A phenylalanine on a β-sheet, surrounded by leucine and valine side chains, marked the binding site on the target, a bacterial ACT domain-containing protein. The binder was an 80-residue miniprotein that met this site with two helices and a short strand. Nothing was measured in a laboratory: every structure and outcome was computed.

Target sequence: MPRGNMIFFTNDDKPGVIGGIGTVLGKCNVNIAGMHLGRERQGGRALALLLVDDPVRTEVIEQVRKLANILSAKVVRV

Starting binder: ESFPFRFLLRLLSEAGGSKKGRLVILALAYDLFKEDPEEFERFRSYPGGLSERSADRVVRRMKRDIANGDDVYELDFDDD

Here is the predicted structure of the unmutated complex.
């Protein structure tokens, strides 16, 4: 059965957020397959759904939550 | 339309007819609107193509997972 892996997070729209996410995922060998990004307005609240090729373990999502400007983060699996 | 609502509508337009995509989007809607039941109910009618049974499963799973503070929303429902 095919399984989809995703990360859903909410952040403040500040420089470095996407870069920080990419660095954490890269260090944990999680490959990003796609991204859906939106923001309320420049400098406001933002939402993201990342499509990833690999399962996201608890320690990975915990590292994401520790990044500056990340307000919430969850793993979604189908 | 609020910002979260617009984000979800964009995801829905990109999901096409995918049932799994629609389940994910409904789950995200529940999470985003957990403090605004009227807004969730308004969004719930948009995905279409989901049986009431499937939509109810998503709502029950999300309600439980949010109450438990789970890190993972698991949406792989087996059809019996």
């Amino acid at each position: 059965m095919p399984r989809g892996n995703m990360i859903f997070f909410t952040n403040d729209d500040k420089p470095g957020v996407i870069g920080g996410i990419g660095t954490v995922l890269g260090k944990c060998n999680v490959n990003i397959a796609g991204m859906h990004l939106g923001r309320e307005r420049q400098g406001g609240r933002a939402l993201a759904l990342l499509l990833v090729d690999d399962p996201v373990r608890t320690e990975v999502i915990e590292q994401v939550r520790k990044l500056a400007n990340i307000l919430s983060a969850k793993v979604v699996r189908v | 339309e609020s910002f979260p609502f617009r984000f979800l509508l964009r995801l829905l337009s990109e999901a096409g007819g995918s049932k799994k995509g629609r389940l994910v989007i409904l789950a995200l809607a529940y999470d985003l609107f957990k403090e605004d039941p009227e807004e969730f109910e308004r969004f719930r009618s948009y995905p279409g193509g989901l049986s009431e049974r499937s939509a109810d499963r998503v709502v029950r799973r999300m309600k439980r997972d949010i109450a438990n503070g789970d890190d993972v929303y698991e949406l792989d429902f087996d059809d019996d």

Each mutant was built on, and compared with, the best design so far, called the baseline. All edits were to the binder.

## Mutant 1

p.Phe3Asn+p.Leu11Tyr+p.Val24Thr altered both helices. In the first, Phe3 lay against target Gly38, Arg39, Glu40, Ala46 and Leu47, and Leu11 met target His36. In the second, Val24 touched target Met6, Val76 and Val78.

With these edits in place, predicted binding fell sharply. The binder could not be placed reliably, perhaps because polar groups had entered several hydrophobic contacts at once.

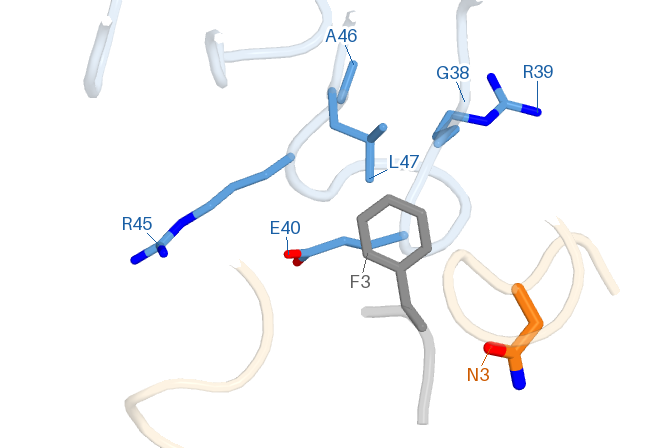
p.Phe3Asn near target Gly38, Arg39 and Leu47, with the old side chain gray, the new one orange and target residues blue. Each close-up shows one of several predicted models, with close polar atoms joined by dashes; the text follows the consensus of the predictions, so the two can differ.

## Mutant 2

p.Pro4Leu+p.Leu28Tyr+p.Leu32Phe replaced a first-helix proline that grazed target Leu47 and two second-helix leucines. Both leucines touched target Phe8, with Leu28 also reaching target Leu49 and Leu32 target Leu47.

In simulations, this mutant was predicted to bind far less favorably than the baseline. No dependable arrangement emerged; the rings may have been too bulky beside target Phe8.

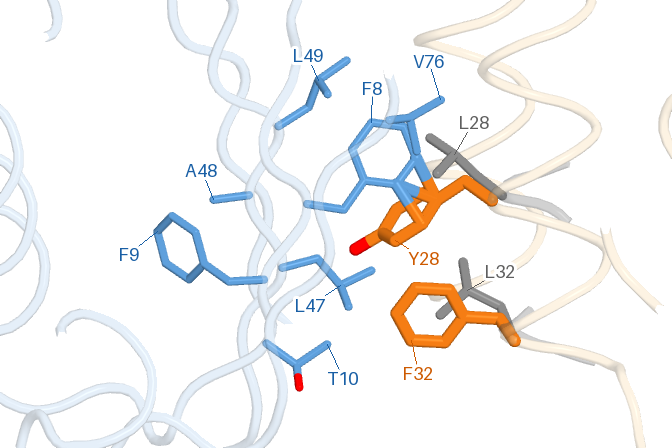
p.Leu28Tyr+p.Leu32Phe near target Phe8, Leu47 and Leu49.

## Mutant 3

p.Leu28Lys+p.Leu32Tyr+p.Asp71His+p.Asp76Asn changed the same leucines and two loop residues. Asp71 touched target Ile61 and formed a salt bridge with target Arg65, while Asp76 touched target Val78.

The model suggested much lower affinity than before. The binder's position was uncertain, but burying lysine against a hydrophobic sheet was a plausible cost.

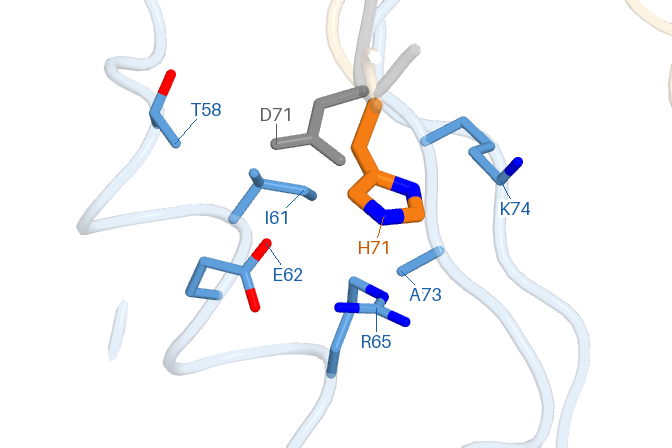
p.Asp71His near target Ile61, Glu62 and Arg65.

## Mutant 4

p.Lys20Ile+p.Leu28Tyr+p.Asp70Gln+p.Glu74His again replaced Leu28. Second-helix Lys20 skimmed target Met1, Pro2 and Val78, loop residue Asp70 skimmed target Lys74, and strand residue Glu74 formed salt bridges with target Arg3 and Arg77.

Next to the baseline, the mutant was predicted to bind far worse. Tyr28 hydrogen-bonded to the backbone of target Ala48 but lost target Leu49, and binder Leu32 came off target Phe8. His74 made neither salt bridge. The tyrosine may have disturbed the neighboring packing.

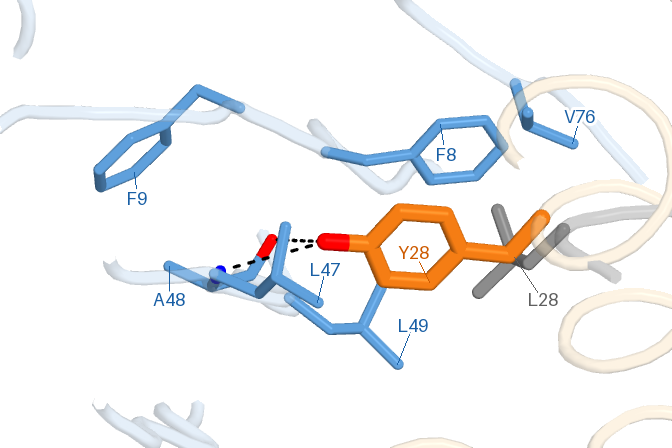
p.Leu28Tyr near target Phe8, Ala48 and Leu49.

## Mutant 5

p.Phe3Tyr+p.Val72Tyr+p.Tyr73Glu changed Phe3, beside target Gly38, and the binder's strand. There Val72 touched target Val75 and Arg77, while Tyr73 contacted target Lys74 and Val76 and made backbone hydrogen bonds to target Val75 and Arg77.

With these edits, computed binding dropped steeply. Tyr3 lost target Gly38 and Ala46. Glu73 formed a salt bridge with target Arg65 but lost the backbone bond to target Arg77, suggesting that the strand had slipped out of register.

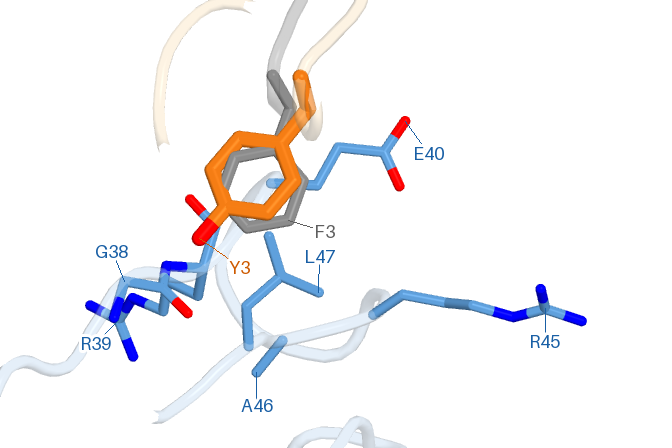
p.Phe3Tyr near target Gly38, Arg39, Glu40 and Leu47.

## Mutant 6

p.Phe3Trp+p.Pro4Glu+p.Asp71Thr+p.Glu74Asp replaced the ring beside target Gly38, the proline near target Leu47, and the acids paired with target Arg65, Arg3 and Arg77.

In simulations, this mutant was predicted to bind more favorably and became the baseline, with all its edits carried forward. Trp3 kept the phenylalanine's contacts and added target Arg45, and Glu4 rested against target Leu47. Thr71 retained a backbone bond to target Val75 and removed a negative charge near target Glu62. Broader packing may have outweighed the lost salt bridges, though no edit was isolated.

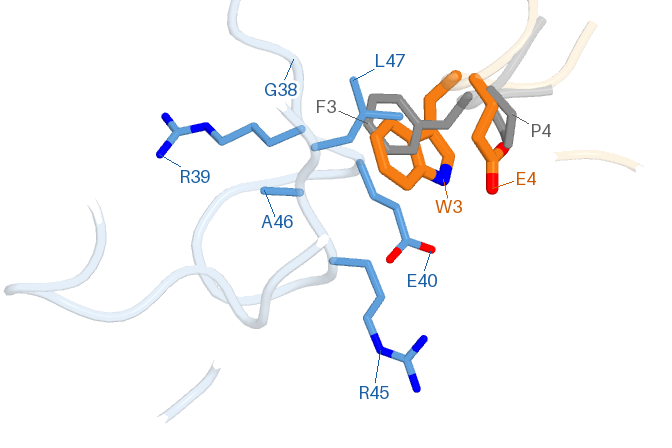
p.Phe3Trp+p.Pro4Glu near target Arg39, Arg45 and Leu47.

## Mutant 7

p.Glu14Asp+p.Pro47Ile+p.Val72Ile+p.Tyr73Phe involved first-helix Glu14, now only grazing target His36, and loop residue Pro47, which had no lasting contact. Val72 touched target Val75, and Tyr73 hydrogen-bonded to target Lys74.

The model left affinity about where it was, and the baseline was kept. Asp14 met target His36 and Ile72 reached target Arg77. Phe73 lost the bond to target Lys74 but preserved the backbone pairing, so the hydroxyl appeared dispensable here.

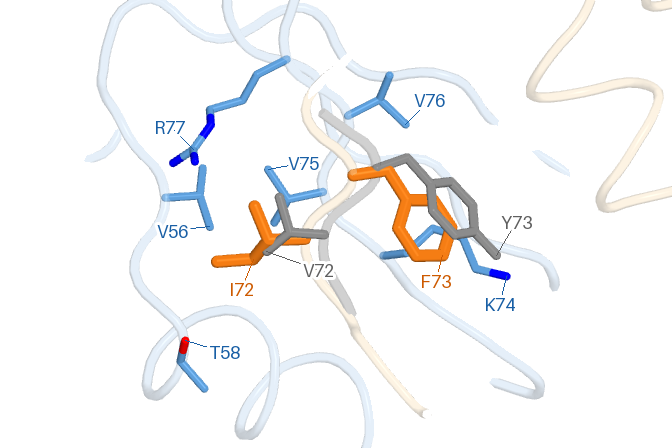
p.Val72Ile+p.Tyr73Phe near target Lys74, Val75 and Arg77.

## Mutant 8

In p.Glu4Lys+p.Val24Leu+p.Val72Leu, the outgoing Glu4 touched target Leu47, Val24 touched target Pro2, Met6, Val76 and Val78, and Val72 touched target Val75.

Relative to the baseline, predicted binding was much worse. Lys4 drew back from target Leu47, Leu24 exchanged target Pro2 and Val76 for Met1, and Leu72 added target Arg77. These modest shifts did not explain so large a loss.

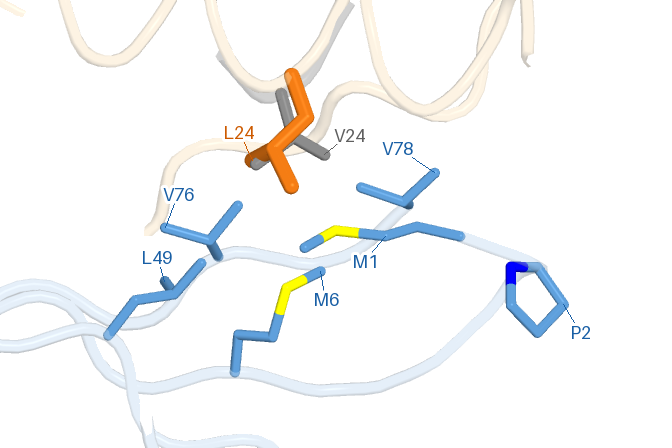
p.Val24Leu near target Met1, Met6, Val76 and Val78.

## Mutant 9

p.Phe7Leu+p.Val24Leu+p.Leu32Glu+p.Asp76Gly replaced first-helix Phe7, which covered target His36, Leu37, Gly38 and Leu47. It also changed Val24 near target Met6, Leu32 on target Phe8, and Asp76, now loosely against target Arg77 and Val78.

With these edits, modelled binding fell heavily. Leu7 lost target His36 and Leu37, and Glu32 lost target Phe8, although Leu24 kept target Val76 this time. A smaller side chain at 7 and a charge at 32 probably weakened the hydrophobic center.

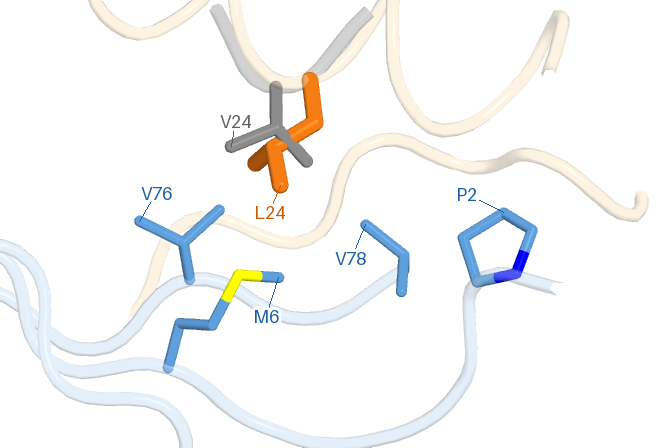
p.Val24Leu near target Met6, Val76 and Val78.

## Mutant 10

p.Arg10Thr+p.Val72Glu+p.Tyr73Phe removed a first-helix arginine that hydrogen-bonded to the backbone of target Leu37, along with the strand side chains touching target Val75 and Lys74.

The mutant was computed to bind less favorably than the baseline. Thr10 made no lasting contact, while Glu72 gained a salt bridge with target Arg77. Since Phe73 had been tolerated earlier, the likelier causes were the lost arginine bond or glutamate's weaker preference for strands.

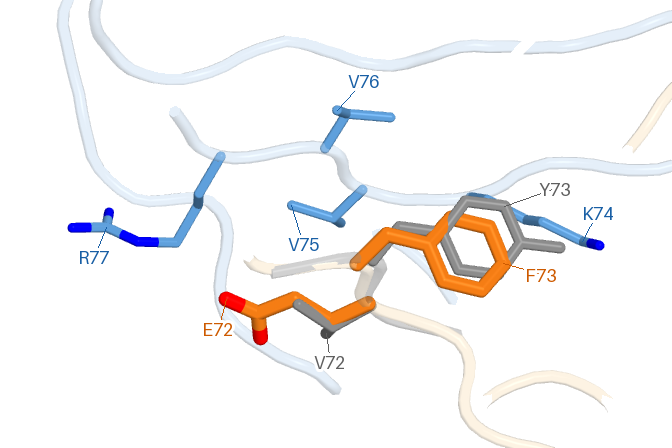
p.Val72Glu+p.Tyr73Phe near target Lys74, Val75 and Arg77.

## Mutant 11

p.Phe7Trp+p.Leu32His+p.Leu75His changed Phe7 over target Gly38, Leu32 on target Phe8, and loop residue Leu75, which touched target Val78 and made a backbone bond to target Arg77.

The model put affinity far lower than before. Trp7 additionally reached target Phe8 and Ala48, but His32 lost target Phe8, His75 lost target Val78, and binder Arg10 lost its hydrogen bond. The larger ring evidently could not replace the leucine contacts and may have crowded its neighbors.

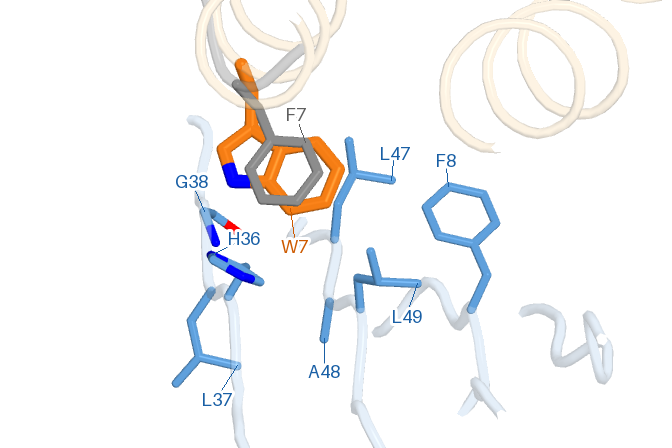
p.Phe7Trp near target Phe8, His36, Gly38 and Leu47.

## Mutant 12

p.Ala15Phe+p.Ser18Thr+p.Asp70Ala altered first-helix Ala15 and loop residue Ser18, neither in lasting contact with the target, and Asp70, which brushed target Lys74.

Next to the baseline, this mutant was predicted to bind better, and it became the new baseline. Phe15 reached target Met1, His36 and Leu51, and binder Leu11 gained target Leu49. Thr18 and Ala70 added no contacts, so the ring's coverage of unused surface was the likeliest reason, although it was not tested alone.

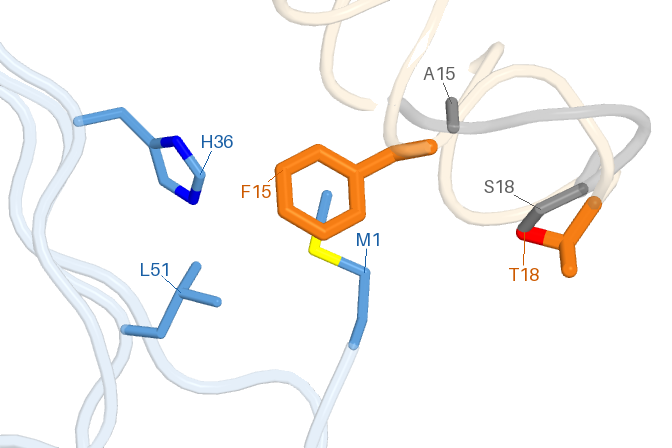
p.Ala15Phe+p.Ser18Thr with target Met1, His36 and Leu51.

## Mutant 13

p.Arg10Asn+p.Leu28Arg+p.Leu32Gln+p.Leu75Asn replaced the arginine bonded to target Leu37, both leucines on target Phe8, and the leucine on target Val78.

With these edits, expected binding declined sharply. Asn10 lost its hold on the target, Arg28 lost target Leu49, Gln32 lost target Phe8, and Asn75 lost target Val78. Polar side chains probably suited these nonpolar partners poorly.

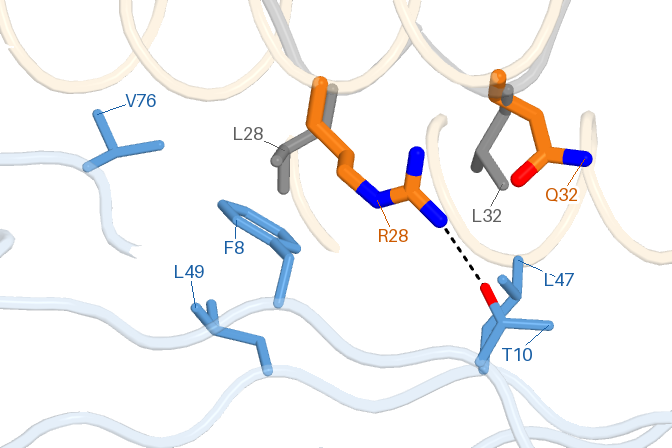
p.Leu28Arg+p.Leu32Gln near target Phe8, Leu47 and Leu49.

## Mutant 14

p.Trp3Phe+p.Phe15Leu+p.Thr71Asp changed Trp3 beside target Gly38 and Arg45, Phe15 on target Met1, His36 and Leu51, and Thr71 against target Arg65.

In simulations, the mutant was predicted to bind about as favorably as the baseline, which was retained. Phe3 lost target Gly38 and Leu15 lost target Leu51, while Asp71 restored the salt bridge with target Arg65. These effects may have cancelled, or each position may accept either residue.

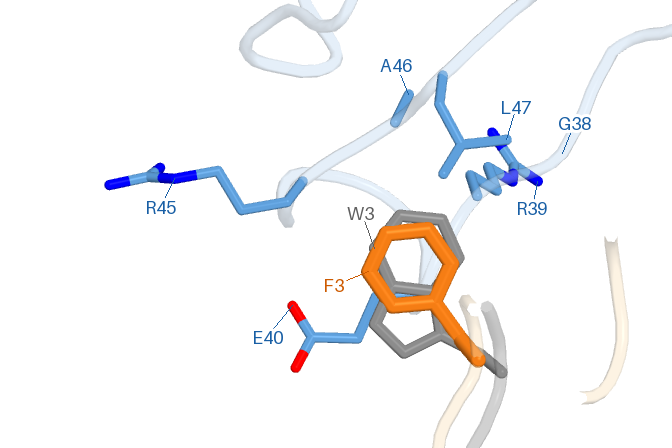
p.Trp3Phe near target Arg39, Arg45 and Leu47.

## Mutant 15

p.Trp3Ser+p.Arg10Thr+p.Lys20Phe+p.Val72Glu replaced the ring spanning target Gly38 to Glu40 and Arg45 to Leu47. The other outgoing residues contacted target Leu37, Val78 and Val75, respectively.

The model indicated far lower affinity than before and gave no trustworthy binding geometry. Removing both Trp3 and Arg10 may have left the first helix poorly anchored.

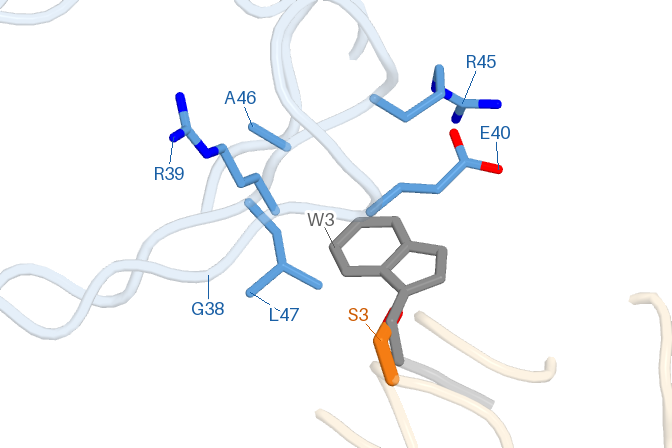
p.Trp3Ser laid onto the earlier design's pose, near target Gly38, Arg45 and Leu47.

## Mutant 16

p.Arg10Lys+p.Val24Ile+p.Leu32Met made conservative changes to Arg10, bonded to target Leu37, to Val24, touching target Met1, Met6, Val76 and Val78, and to Leu32, on target Phe8 and Leu47.

Against the baseline, predicted binding was worse. Met32 kept the leucine's partners, but Lys10 lost the hydrogen bond, Ile24 lost target Val76, and binder Phe15 left target Leu51. Shape seemed to matter beyond charge or hydrophobicity alone.

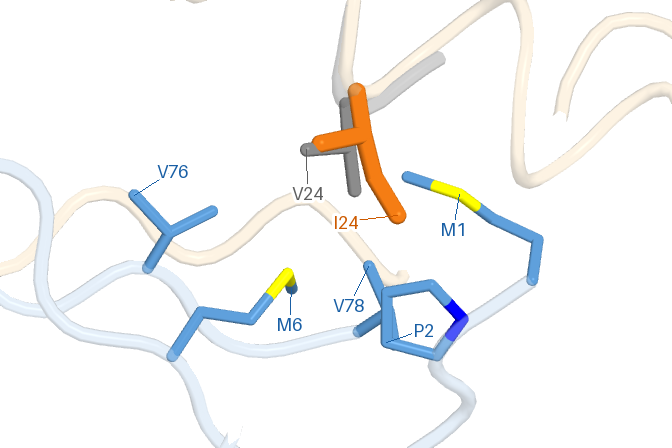
p.Val24Ile near target Met1, Met6, Val76 and Val78.

## Mutant 17

p.Arg10Met+p.Val72Ile+p.Leu75Gln changed Arg10, bonded to target Leu37, Val72 on target Val75, and Leu75, which held target Arg77 and Val78.

With these edits, computed binding fell steeply. Met10 only grazed target His36, Ile72 sat loosely, and Gln75 lost even its backbone bond. Ile72 had been tolerated earlier, pointing to the lost arginine bond and a fraying strand end as likelier causes.

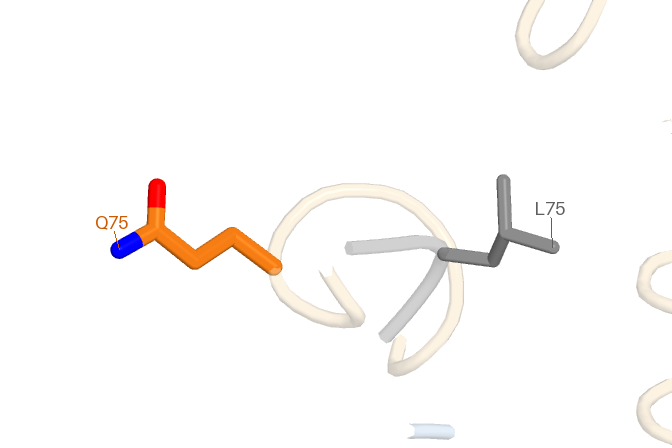
p.Leu75Gln with the old binder laid onto the new pose, where no target residue is close enough to be drawn.

## Mutant 18

p.Trp3Ser+p.Phe15Asn+p.Lys20Ile replaced Trp3 around target Gly38 and Leu47, Phe15 on target Met1, His36 and Leu51, and Lys20 on target Val78.

The mutant was predicted to bind far less favorably than the baseline. Ser3 retained only target Glu40 and Asn15 only target Met1. Ile20 added target Arg3, apparently too little to offset the lost packing along the first helix.

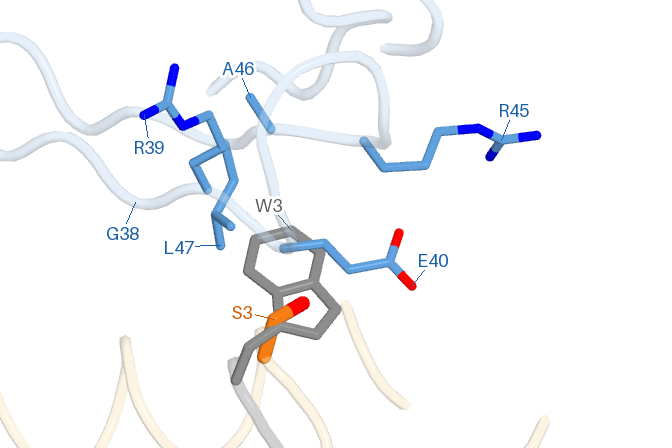
p.Trp3Ser near target Gly38, Glu40 and Leu47.

## What the predictions favored

The best design was mutant 12, which carried p.Phe3Trp+p.Pro4Glu+p.Ala15Phe+p.Ser18Thr+p.Asp70Ala+p.Asp71Thr+p.Glu74Asp. It was predicted to bind better than the starting binder, with a confidently modelled interface.

Final binder: ESWEFRFLLRLLSEFGGTKKGRLVILALAYDLFKEDPEEFERFRSYPGGLSERSADRVVRRMKRDIANGATVYDLDFDDD

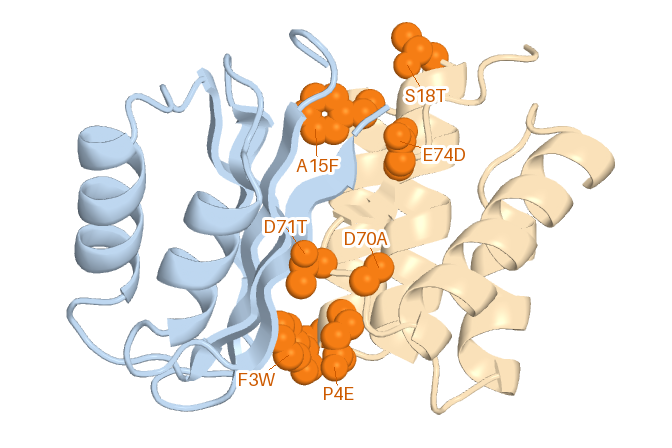
The whole final complex, with the target pale blue, the binder pale orange and side chains that differ from the start as orange spheres.

Because edits always came in groups, preferences at single positions remained inferences. On the binder's first helix, the predictions favored tryptophan or phenylalanine at 3 and phenylalanine at 7, both near target Gly38 and Leu47. They also favored arginine at 10 to reach the backbone of target Leu37, and phenylalanine or leucine at 15 against target Met1 and His36.

On the second helix, they favored a compact valine at 24, near target Met6 and Val76, and leucines at 28 and 32 around target Phe8. Binder residues 71 to 75 did best when their backbone paired with target Val75 and Arg77, with an aromatic ring at 73 and leucine at 75 covering target Val78.

The predictions argued against small polar residues at 3, rings or polar groups at 28 and 32, larger side chains at 24, and replacement of Arg10 or Leu75. New salt bridges did not rescue mutants that had lost hydrophobic packing or backbone hydrogen bonds.